The target is a putative pre-16S rRNA nuclease from Immundisolibacter.

Target sequence: MSGLVLGFDYGHKRIGVATGQALTGTATPLATLPNPQAAGWADVDALLDHWRPTQLVVGLPLAADGTDTPVSLAARQFAAALGKRTGTPVALIDERLSSHEAEARLLADGRRHEAVRRERDAMAAAIIVETWLAEQH

Starting binder sequence: QSSPMTESMRRELKAEALRALRYLEERGDSDDNLQFVRAVIRYVDKPESEEDLREVFQIFVNFWEDLLSQ

Folding the sequences together gives this model.
């Protein structure tokens, strides 16, 4: 249980989800879920109940100059809702800080699924988690 | 250059977000809620378009209604 991370790639329609392990610094794509603002929280709550993470991570799709966009503000709202629902720490990751090595590895692993949008969202979440894990040490 | 309607909407959102910030600070609300409202305040100074500003306004309203409906 210690060191288990769940990360989220927030989108208007879908949210990608990944798990991460603090000890190994690696992440694994887990799922793509409908956005709870539109579909309710049942699917997200089920993942939280199952995995019981000790840390949550949400990607921020900021503009190139580091300023917020409507999507990044919605991601901030989602992160706040996650923190309120779980009592678990939530970190925000500037998506412009993606780990180059993590991205390359995860894209290679997921190349068979590159045409499937749902797999791409979960892979993006894994990249976000590995980016956060890399910054911890 | 923005229209008079866009500028009116921008001012209204900023005023509402500033009121929300004071409310959250006075009750000692969570850092996540404070950070969100501060981000909205920063955003409204330079929205990309009227359409984007409307979207952010709706995001803020949803946040505020959800917070108050406890």
């Amino acid at each position: 249980m210690s060191g288990l991370v769940l990360g989220f790639d927030y989108g208007h329609k879908r949210i990608g989800v990944a798990t991460g392990q603090a000890l190994t610094g690696t992440a694994t794509p887990l799922a793509t879920l409908p956005n709870p603002q539109a579909a309710g929280w049942a699917d997200v709550d089920a993942l939280l109940d199952h995995w019981r993470p000790t840390q949550l991570v949400v990607g921020l799709p900021l503009a190139a100059d580091g300023t917020d966009t409507p999507v990044s503000l919605a991601a901030r709202q989602f992160a706040a809702a996650l923190g309120k629902r779980t009592g678990t720490p939530v970190a925000l990751i500037d998506e412009r800080l993606s780990s180059h090595e993590a991205e390359a590895r995860l894209l290679a692993d997921g190349r068979r699924h590159e045409a499937v949008r749902r797999e791409r969202d979960a892979m993006a979440a894994a990249i976000i988690v590995e980016t956060w894990l890399a910054e911890q040490h | 250059q923005s229209s008079p309607m866009t500028e009116s909407m921008r001012r209204e959102l900023k005023a509402e977000a500033l009121r929300a910030l004071r409310y959250l600070e006075e009750r000692g609300d969570s850092d996540d809620n404070l950070q969100f409202v501060r981000a909205v305040i920063r955003y409204v100074d330079k929205p990309e378009s009227e359409e984007d500003l409307r979207e952010v306004f709706q995001i803020f309203v949803n946040f505020w209604e959800d917070l108050l409906s406890q």

All structures and binding outcomes here are computed predictions, and none has been measured.

In trial 1, our model estimates that Y23Q+D66V greatly boosts binding. On binder helix 3, Asp66 only grazes the target's Lys84, whereas Val66 packs against Ala81 and Lys84, where a methyl group and the lysine's hydrocarbon stem plausibly suit a nonpolar partner. Position 23, on helix 1, makes no lasting contact either way. The binder's Phe36 gains the target's Leu73, and Ile59 gains Leu73 and Gln77. Binder Asp32 leaves target Ala80, while Ala39 and Arg42 move off the target's Arg76, separating like charges. The mutations cannot be credited separately, and together they form the new parent sequence.

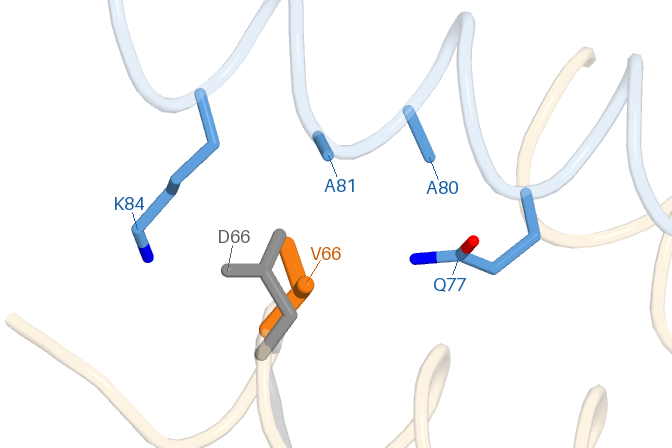
D66V near target Gln77, Ala80, Ala81 and Lys84, with the old binder laid onto the new pose, the old side chain in gray, the new in orange and target residues in blue. These views use one predicted model apiece and draw its polar contacts as dashes; a bond that most other predictions lack is treated as absent in the text.

In trial 2, the predicted effect of R42A+I59T on binding, judged against the parent sequence, is a large reduction. The binder adopts a different pose. Its Ile59 packs on the target's Leu73, Ala74 and Gln77, but the smaller, more polar Thr59 merely brushes His12, Pro70, Val71 and Ala74. On helix 2, Ala42 loses the arginine's faint contact with target Asp68. Either loss could contribute, and neither mutation is kept.

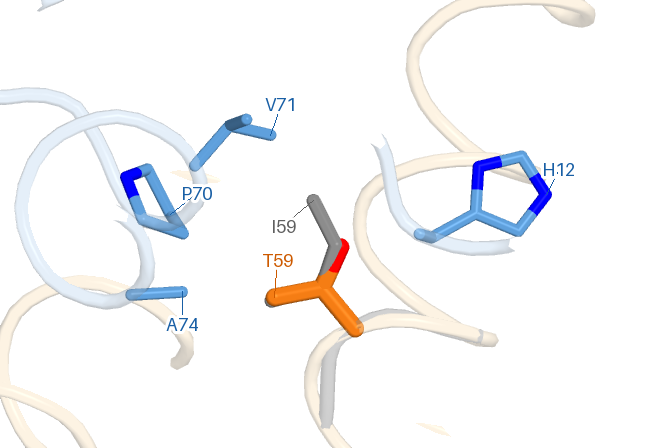
I59T near target His12, Pro70, Val71 and Ala74, with the old binder laid onto the new pose.

In trial 3, T6L+L34I seems to hurt predicted binding badly. Neither binder position, on helices 1 and 2 respectively, contacts the target steadily before or after. Elsewhere, binder Asn62 loses target Gln77, and Ala39 and Arg42 return to the target's Arg76, bringing positive charges together again. These shifts do not clearly explain so large a drop. The parent sequence stays.

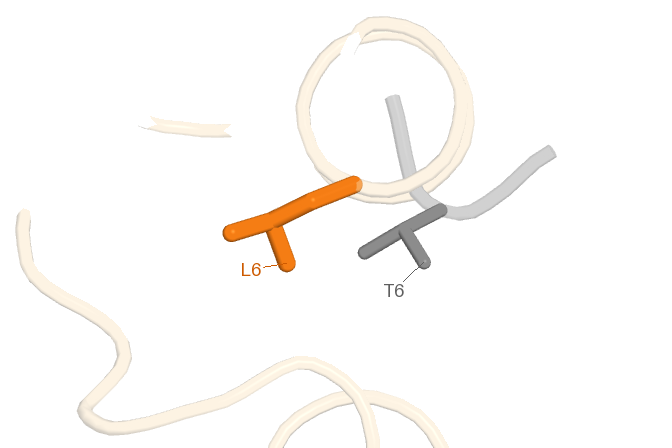
T6L, with no target residue close enough to draw.

Under K46R+I59T, in trial 4, predicted binding to the target is far worse. The variant has no reliable pose, so its contacts cannot be read. The binder's Lys46, on helix 2, has no steady target contact to lose, and arginine preserves its charge. Suspicion therefore falls on removing Ile59 from the target's Leu73, Ala74 and Gln77, though this pair does not isolate it. Both mutations are dropped.

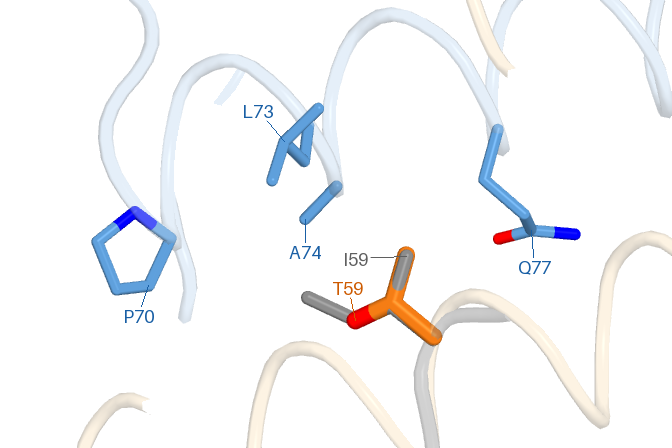
I59T near target Pro70, Leu73, Ala74 and Gln77, with the variant laid onto the earlier design's pose.

When N62R+F63S is modeled in trial 5, the complex is destabilized. On binder helix 3, Asn62 packs on the target's Gln77, while the longer Arg62 reaches Gln37 instead. Binder Phe63 covers target Gln77 and Ala80, but Ser63 retains only Gln77, so lost nonpolar surface is a possible cause. The contacts that Phe36, Ile59, Asp32, Ala39 and Arg42 of the binder gained or lost in trial 1 also revert. The parent sequence is unchanged.

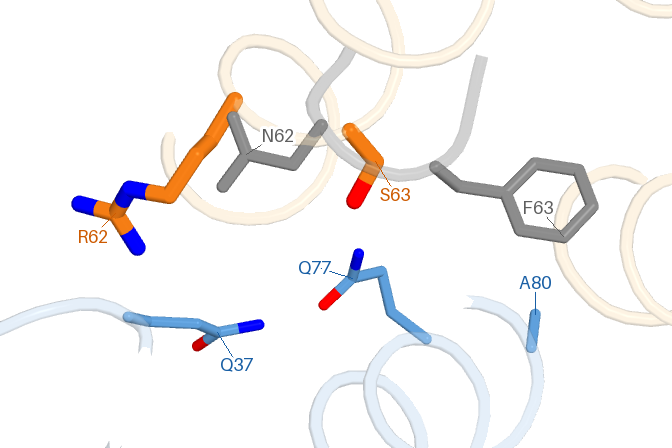
N62R+F63S near target Gln37, Gln77 and Ala80.

In trial 6, our model estimates that I59T alone sharply diminishes binding. No dependable pose emerges, and this time the loss belongs to a single mutation. In this parent sequence, the binder seems to rely on isoleucine's hydrocarbon bulk against the target's Leu73, Ala74 and Gln77, which threonine shortens and partly replaces with a hydroxyl. Ile59 is retained.

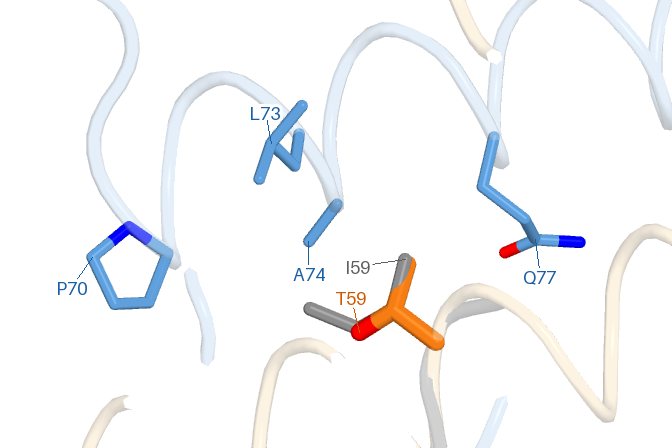
I59T near target Pro70, Leu73, Ala74 and Gln77, with the variant laid onto the earlier design's pose.

In trial 7, the computed effect of Y43N+E55A on binding is a steep reduction. In the parent sequence, Tyr43 on binder helix 2 packs on the target's Pro70 and Leu73. Glu55 on helix 3 also packs on Pro70 and hydrogen-bonds to target His12. The variant cannot be placed with confidence. Removing both an aromatic ring and a hydrogen-bond partner probably strips this end of the interface, but their shares are unknown. Neither mutation carries forward.

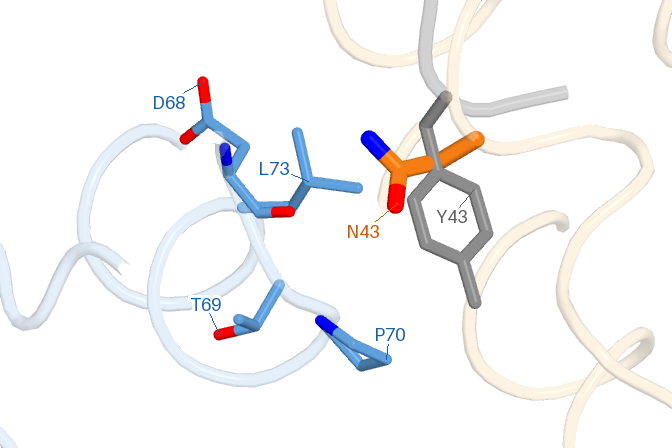
Y43N near target Asp68, Thr69, Pro70 and Leu73.

In trial 8, Q35E+V40F seems to hurt modeled binding. Both positions lie on binder helix 2. Glu35, like the glutamine, only skims the target's Arg76, so the added negative charge finds no salt bridge. Phe40, despite its size, touches target Leu73 as lightly as the valine does. The contacts leave the decline unexplained, and the parent sequence stands.

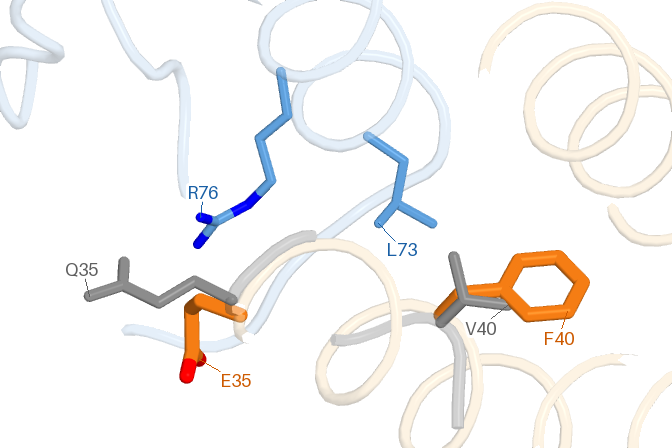
Q35E+V40F near target Leu73 and Arg76.

Under R54Q, in trial 9, binding is predicted to be worse. Neither arginine nor glutamine at this position on binder helix 3 has a steady target contact. Losing the positive charge might disturb interactions within the binder, but the interface offers no explanation. Arg54 stays.

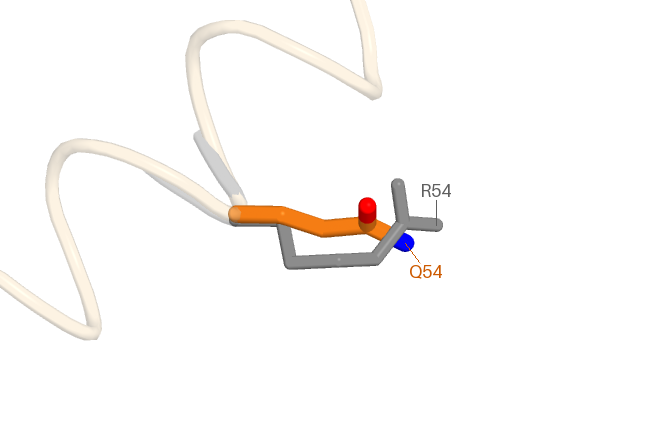
R54Q, with no target residue close enough to draw.

When P47T+I59T is modeled in trial 10, the complex is stabilized. Binder Thr59 packs on the target's Leu73 and Gln77, giving up the isoleucine's contact with Ala74. Position 47, in a binder loop, makes no lasting target contact as either residue. Since I59T alone is very damaging in the same parent sequence, P47T accounts for the rescue. Removing proline's backbone constraint may let the helices settle in a way that accommodates threonine at 59, although the contacts do not show this. The pair becomes the new parent sequence.

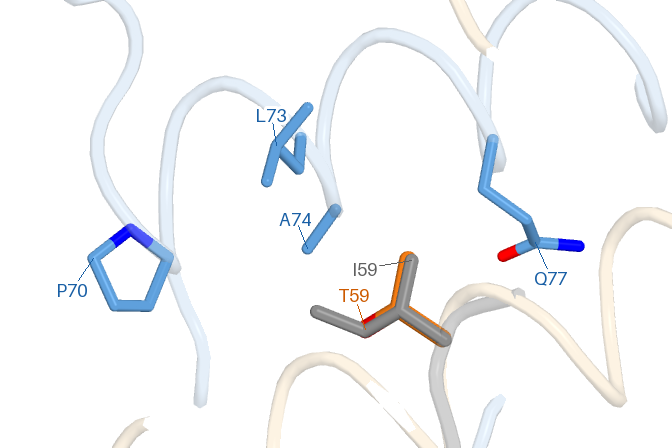
I59T near target Pro70, Leu73, Ala74 and Gln77.

In trial 11, our model estimates that S69V leaves binding essentially unchanged. Ser69, in the binder's C-terminal tail, makes a backbone hydrogen bond with the target's Lys84, while Val69 has no steady contact. A bond so near the chain end may contribute little. The parent sequence keeps Ser69.

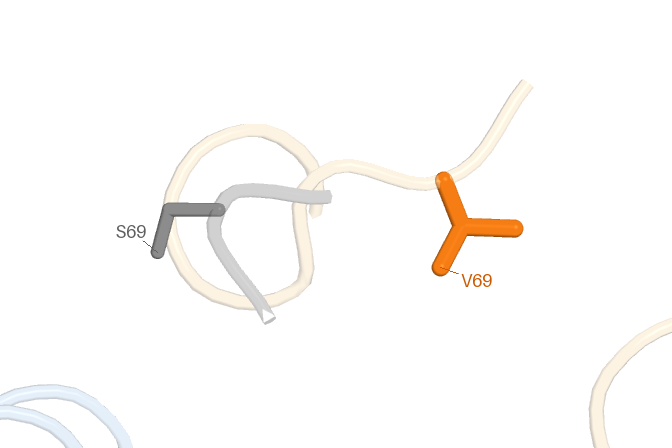
S69V, with the old binder laid onto the new pose and no target residue close enough to draw.

In trial 12, the predicted effect of D32I on binding is an improvement. Asp32, on binder helix 2, hardly reaches the target's Val90 and Leu92. Ile32 packs on both of these strand residues and on Ala79 and Ala80 of the target helix. This patch is nonpolar, so a branched hydrocarbon should suit it better than a carboxylate that favors water. Binder Arg42 also gains a salt bridge with target Asp68, Phe36 gains Gln77 and Ala39 gains Arg76. Meanwhile, binder Phe36 and Thr59 lose Leu73, and Asn62 loses Gln77. D32I joins the parent sequence.

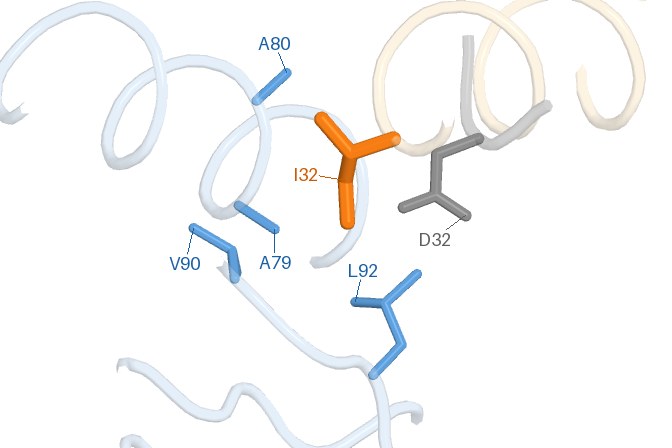
D32I near target Ala79, Ala80, Val90 and Leu92.

In trial 13, T59I+V66D seems to make little difference to predicted binding. Both mutations restore starting residues on binder helix 3. Ile59 adds the target's Ala74 to the threonine's contact with Gln77. Asp66 loses the valine's packing on target Ala81 and Lys84 but keeps the backbone hydrogen bond with Lys84. A gain and a loss may cancel, or both may be minor in this background. Thr59 and Val66 remain.

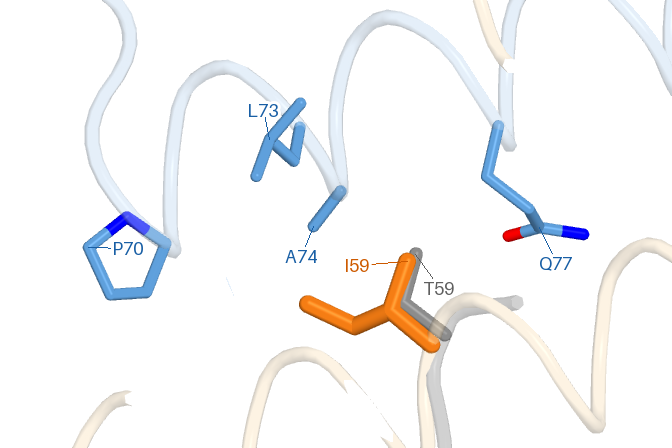
T59I near target Pro70, Leu73, Ala74 and Gln77.

Under E25Q+E55M, in trial 14, computed binding is about the same. Position 25, on binder helix 1, has no steady target contact in either form. Binder Met55 gives up the glutamate's hydrogen bond to the target's His12 but packs on that ring and still on Pro70. Packing by a long, flexible side chain may substitute for the polar bond. The mutations are not adopted.

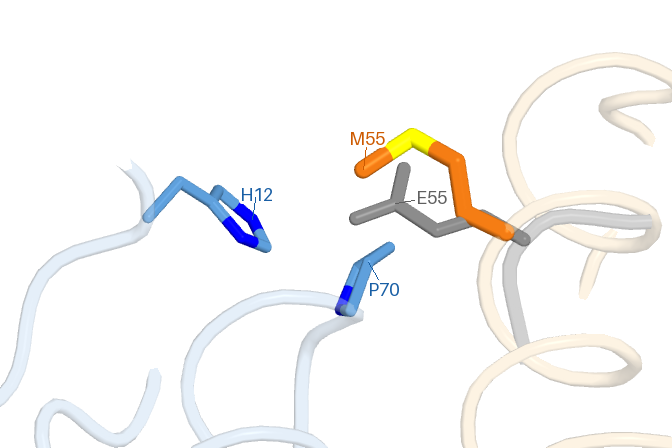
E55M near target His12 and Pro70.

When L67Y is modeled in trial 15, the stability of the complex is largely unaffected. At the end of binder helix 3, leucine and tyrosine both make a backbone hydrogen bond with the target's Lys84. The larger ring adds no target contact, which probably explains the tie. Leu67 is kept.

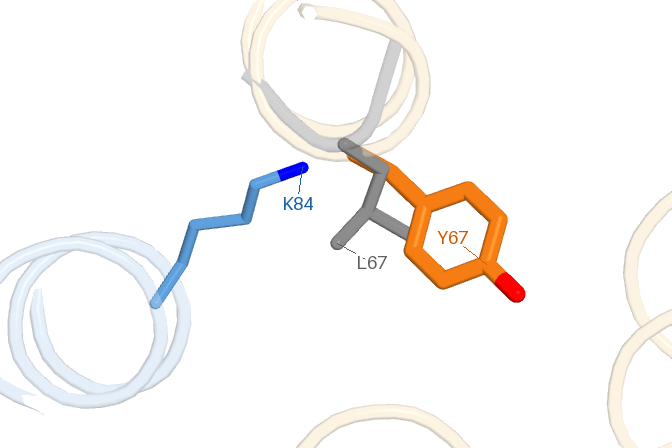
L67Y near target Lys84.

In trial 16, our model estimates that E55D+L67I does not appreciably change binding. The binder's shorter Asp55 loses the hydrogen bond to target His12 and only grazes Pro70. Binder Ile67 and Val66 both lose their backbone hydrogen bonds with the target's Lys84, while Asn62 regains Gln77. These bonds at the edges of the interface appear dispensable here. The parent sequence holds.

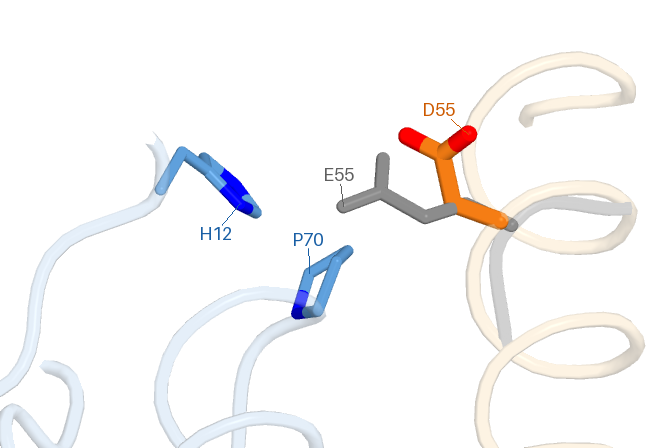
E55D near target His12 and Pro70.

In trial 17, the predicted effect of F36Y on binding is a large reduction. On binder helix 2, both rings pack on the target's Arg76 and Gln77. Binder Phe63 gains Gln77, but Val66 loses its packing on target Ala81 and its backbone hydrogen bond with Lys84. The added hydroxyl may be hard to accommodate in the middle of the interface and may nudge helix 3, though the contacts only partly explain the size of the loss. Phe36 stays.

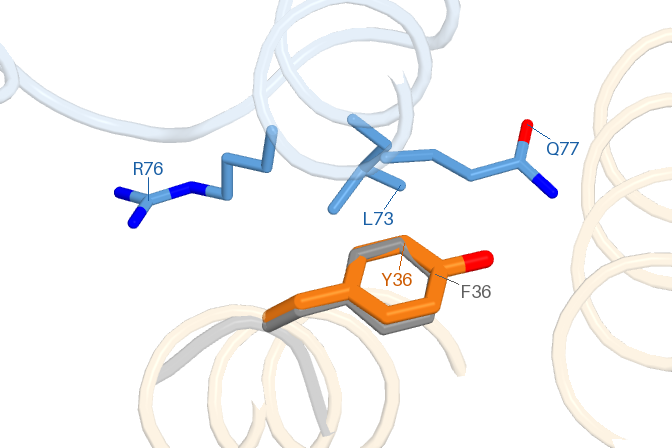
F36Y near target Leu73, Arg76 and Gln77.

In trial 18, I32V+D52G seems to do little to modeled binding. Binder Val32 still packs on the target's Ala79, Ala80 and Val90 but falls short of Leu92. On helix 3, Gly52 keeps only a trace of the aspartate's contact with target Pro70. Binder Tyr43 also loses target Asp68, and Val66 loses its backbone hydrogen bond with Lys84. Covering most of the nonpolar patch may be enough at position 32. Neither mutation is taken up.

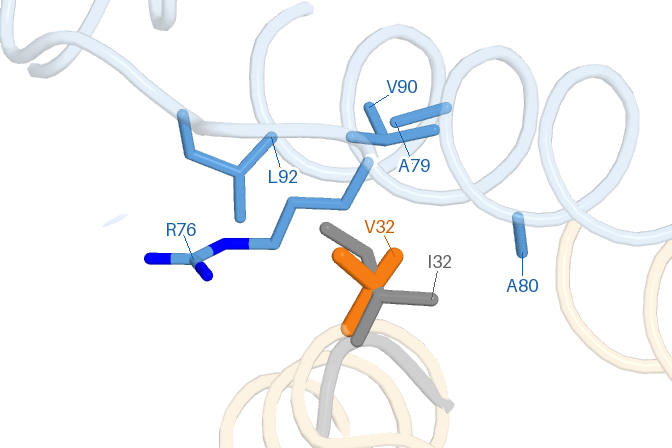
I32V near target Arg76, Ala79, Ala80, Val90 and Leu92.

The best design overall comes from trial 12 and carries Y23Q+D32I+P47T+I59T+D66V. Its interface is modeled with confidence, and it is predicted to bind far better than the starting binder.

Final binder sequence: QSSPMTESMRRELKAEALRALRQLEERGDSDINLQFVRAVIRYVDKTESEEDLREVFQTFVNFWEVLLSQ

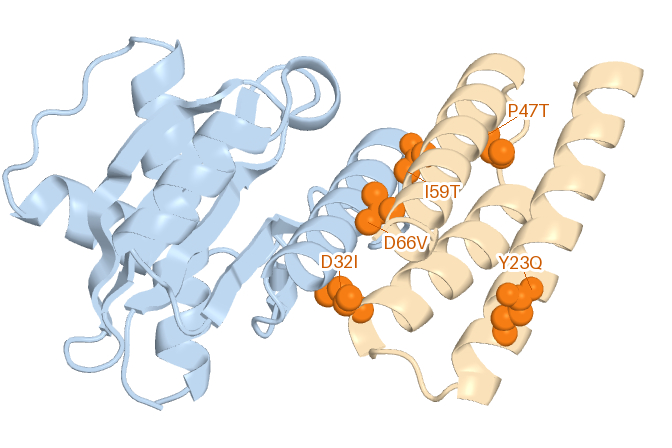
The whole final complex, with the target in pale blue, the binder in pale orange and side chains that differ from the start as orange spheres.

The predictions favor a binder that lays helices 2 and 3 along the target's helix from Pro70 to Lys84, mostly through nonpolar packing. Binder position 32 is best served by a branched hydrophobic residue against the target's Ala79, Ala80, Val90 and Leu92, with isoleucine preferred to aspartate and valine apparently tolerated. Position 36 favors phenylalanine over tyrosine against target Arg76 and Gln77. The binder's Tyr43 and Val56 cover target Pro70 and Leu73, Phe63 covers Ala80, and Arg42 pairs with Asp68. Shrinking Tyr43, Phe63 or Arg42 is unfavorable in the modeled pairs, though none is tested alone. Valine fits position 66 beside target Ala81 and Lys84, but its own contribution is unresolved.

Binder position 59 depends on context: the predictions favor isoleucine while Pro47 is present and accept threonine alongside Thr47. They are more permissive at binder positions 52, 55, 67 and 69, where contacts with the target's Pro70, His12 and Lys84 can be weakened or exchanged at little cost. They argue against a carboxylate on the nonpolar patch, an extra hydroxyl at 36 and Thr59 combined with Pro47. They also caution against treating residues off the interface as free to change, since both R54Q and T6L+L34I lower predicted binding.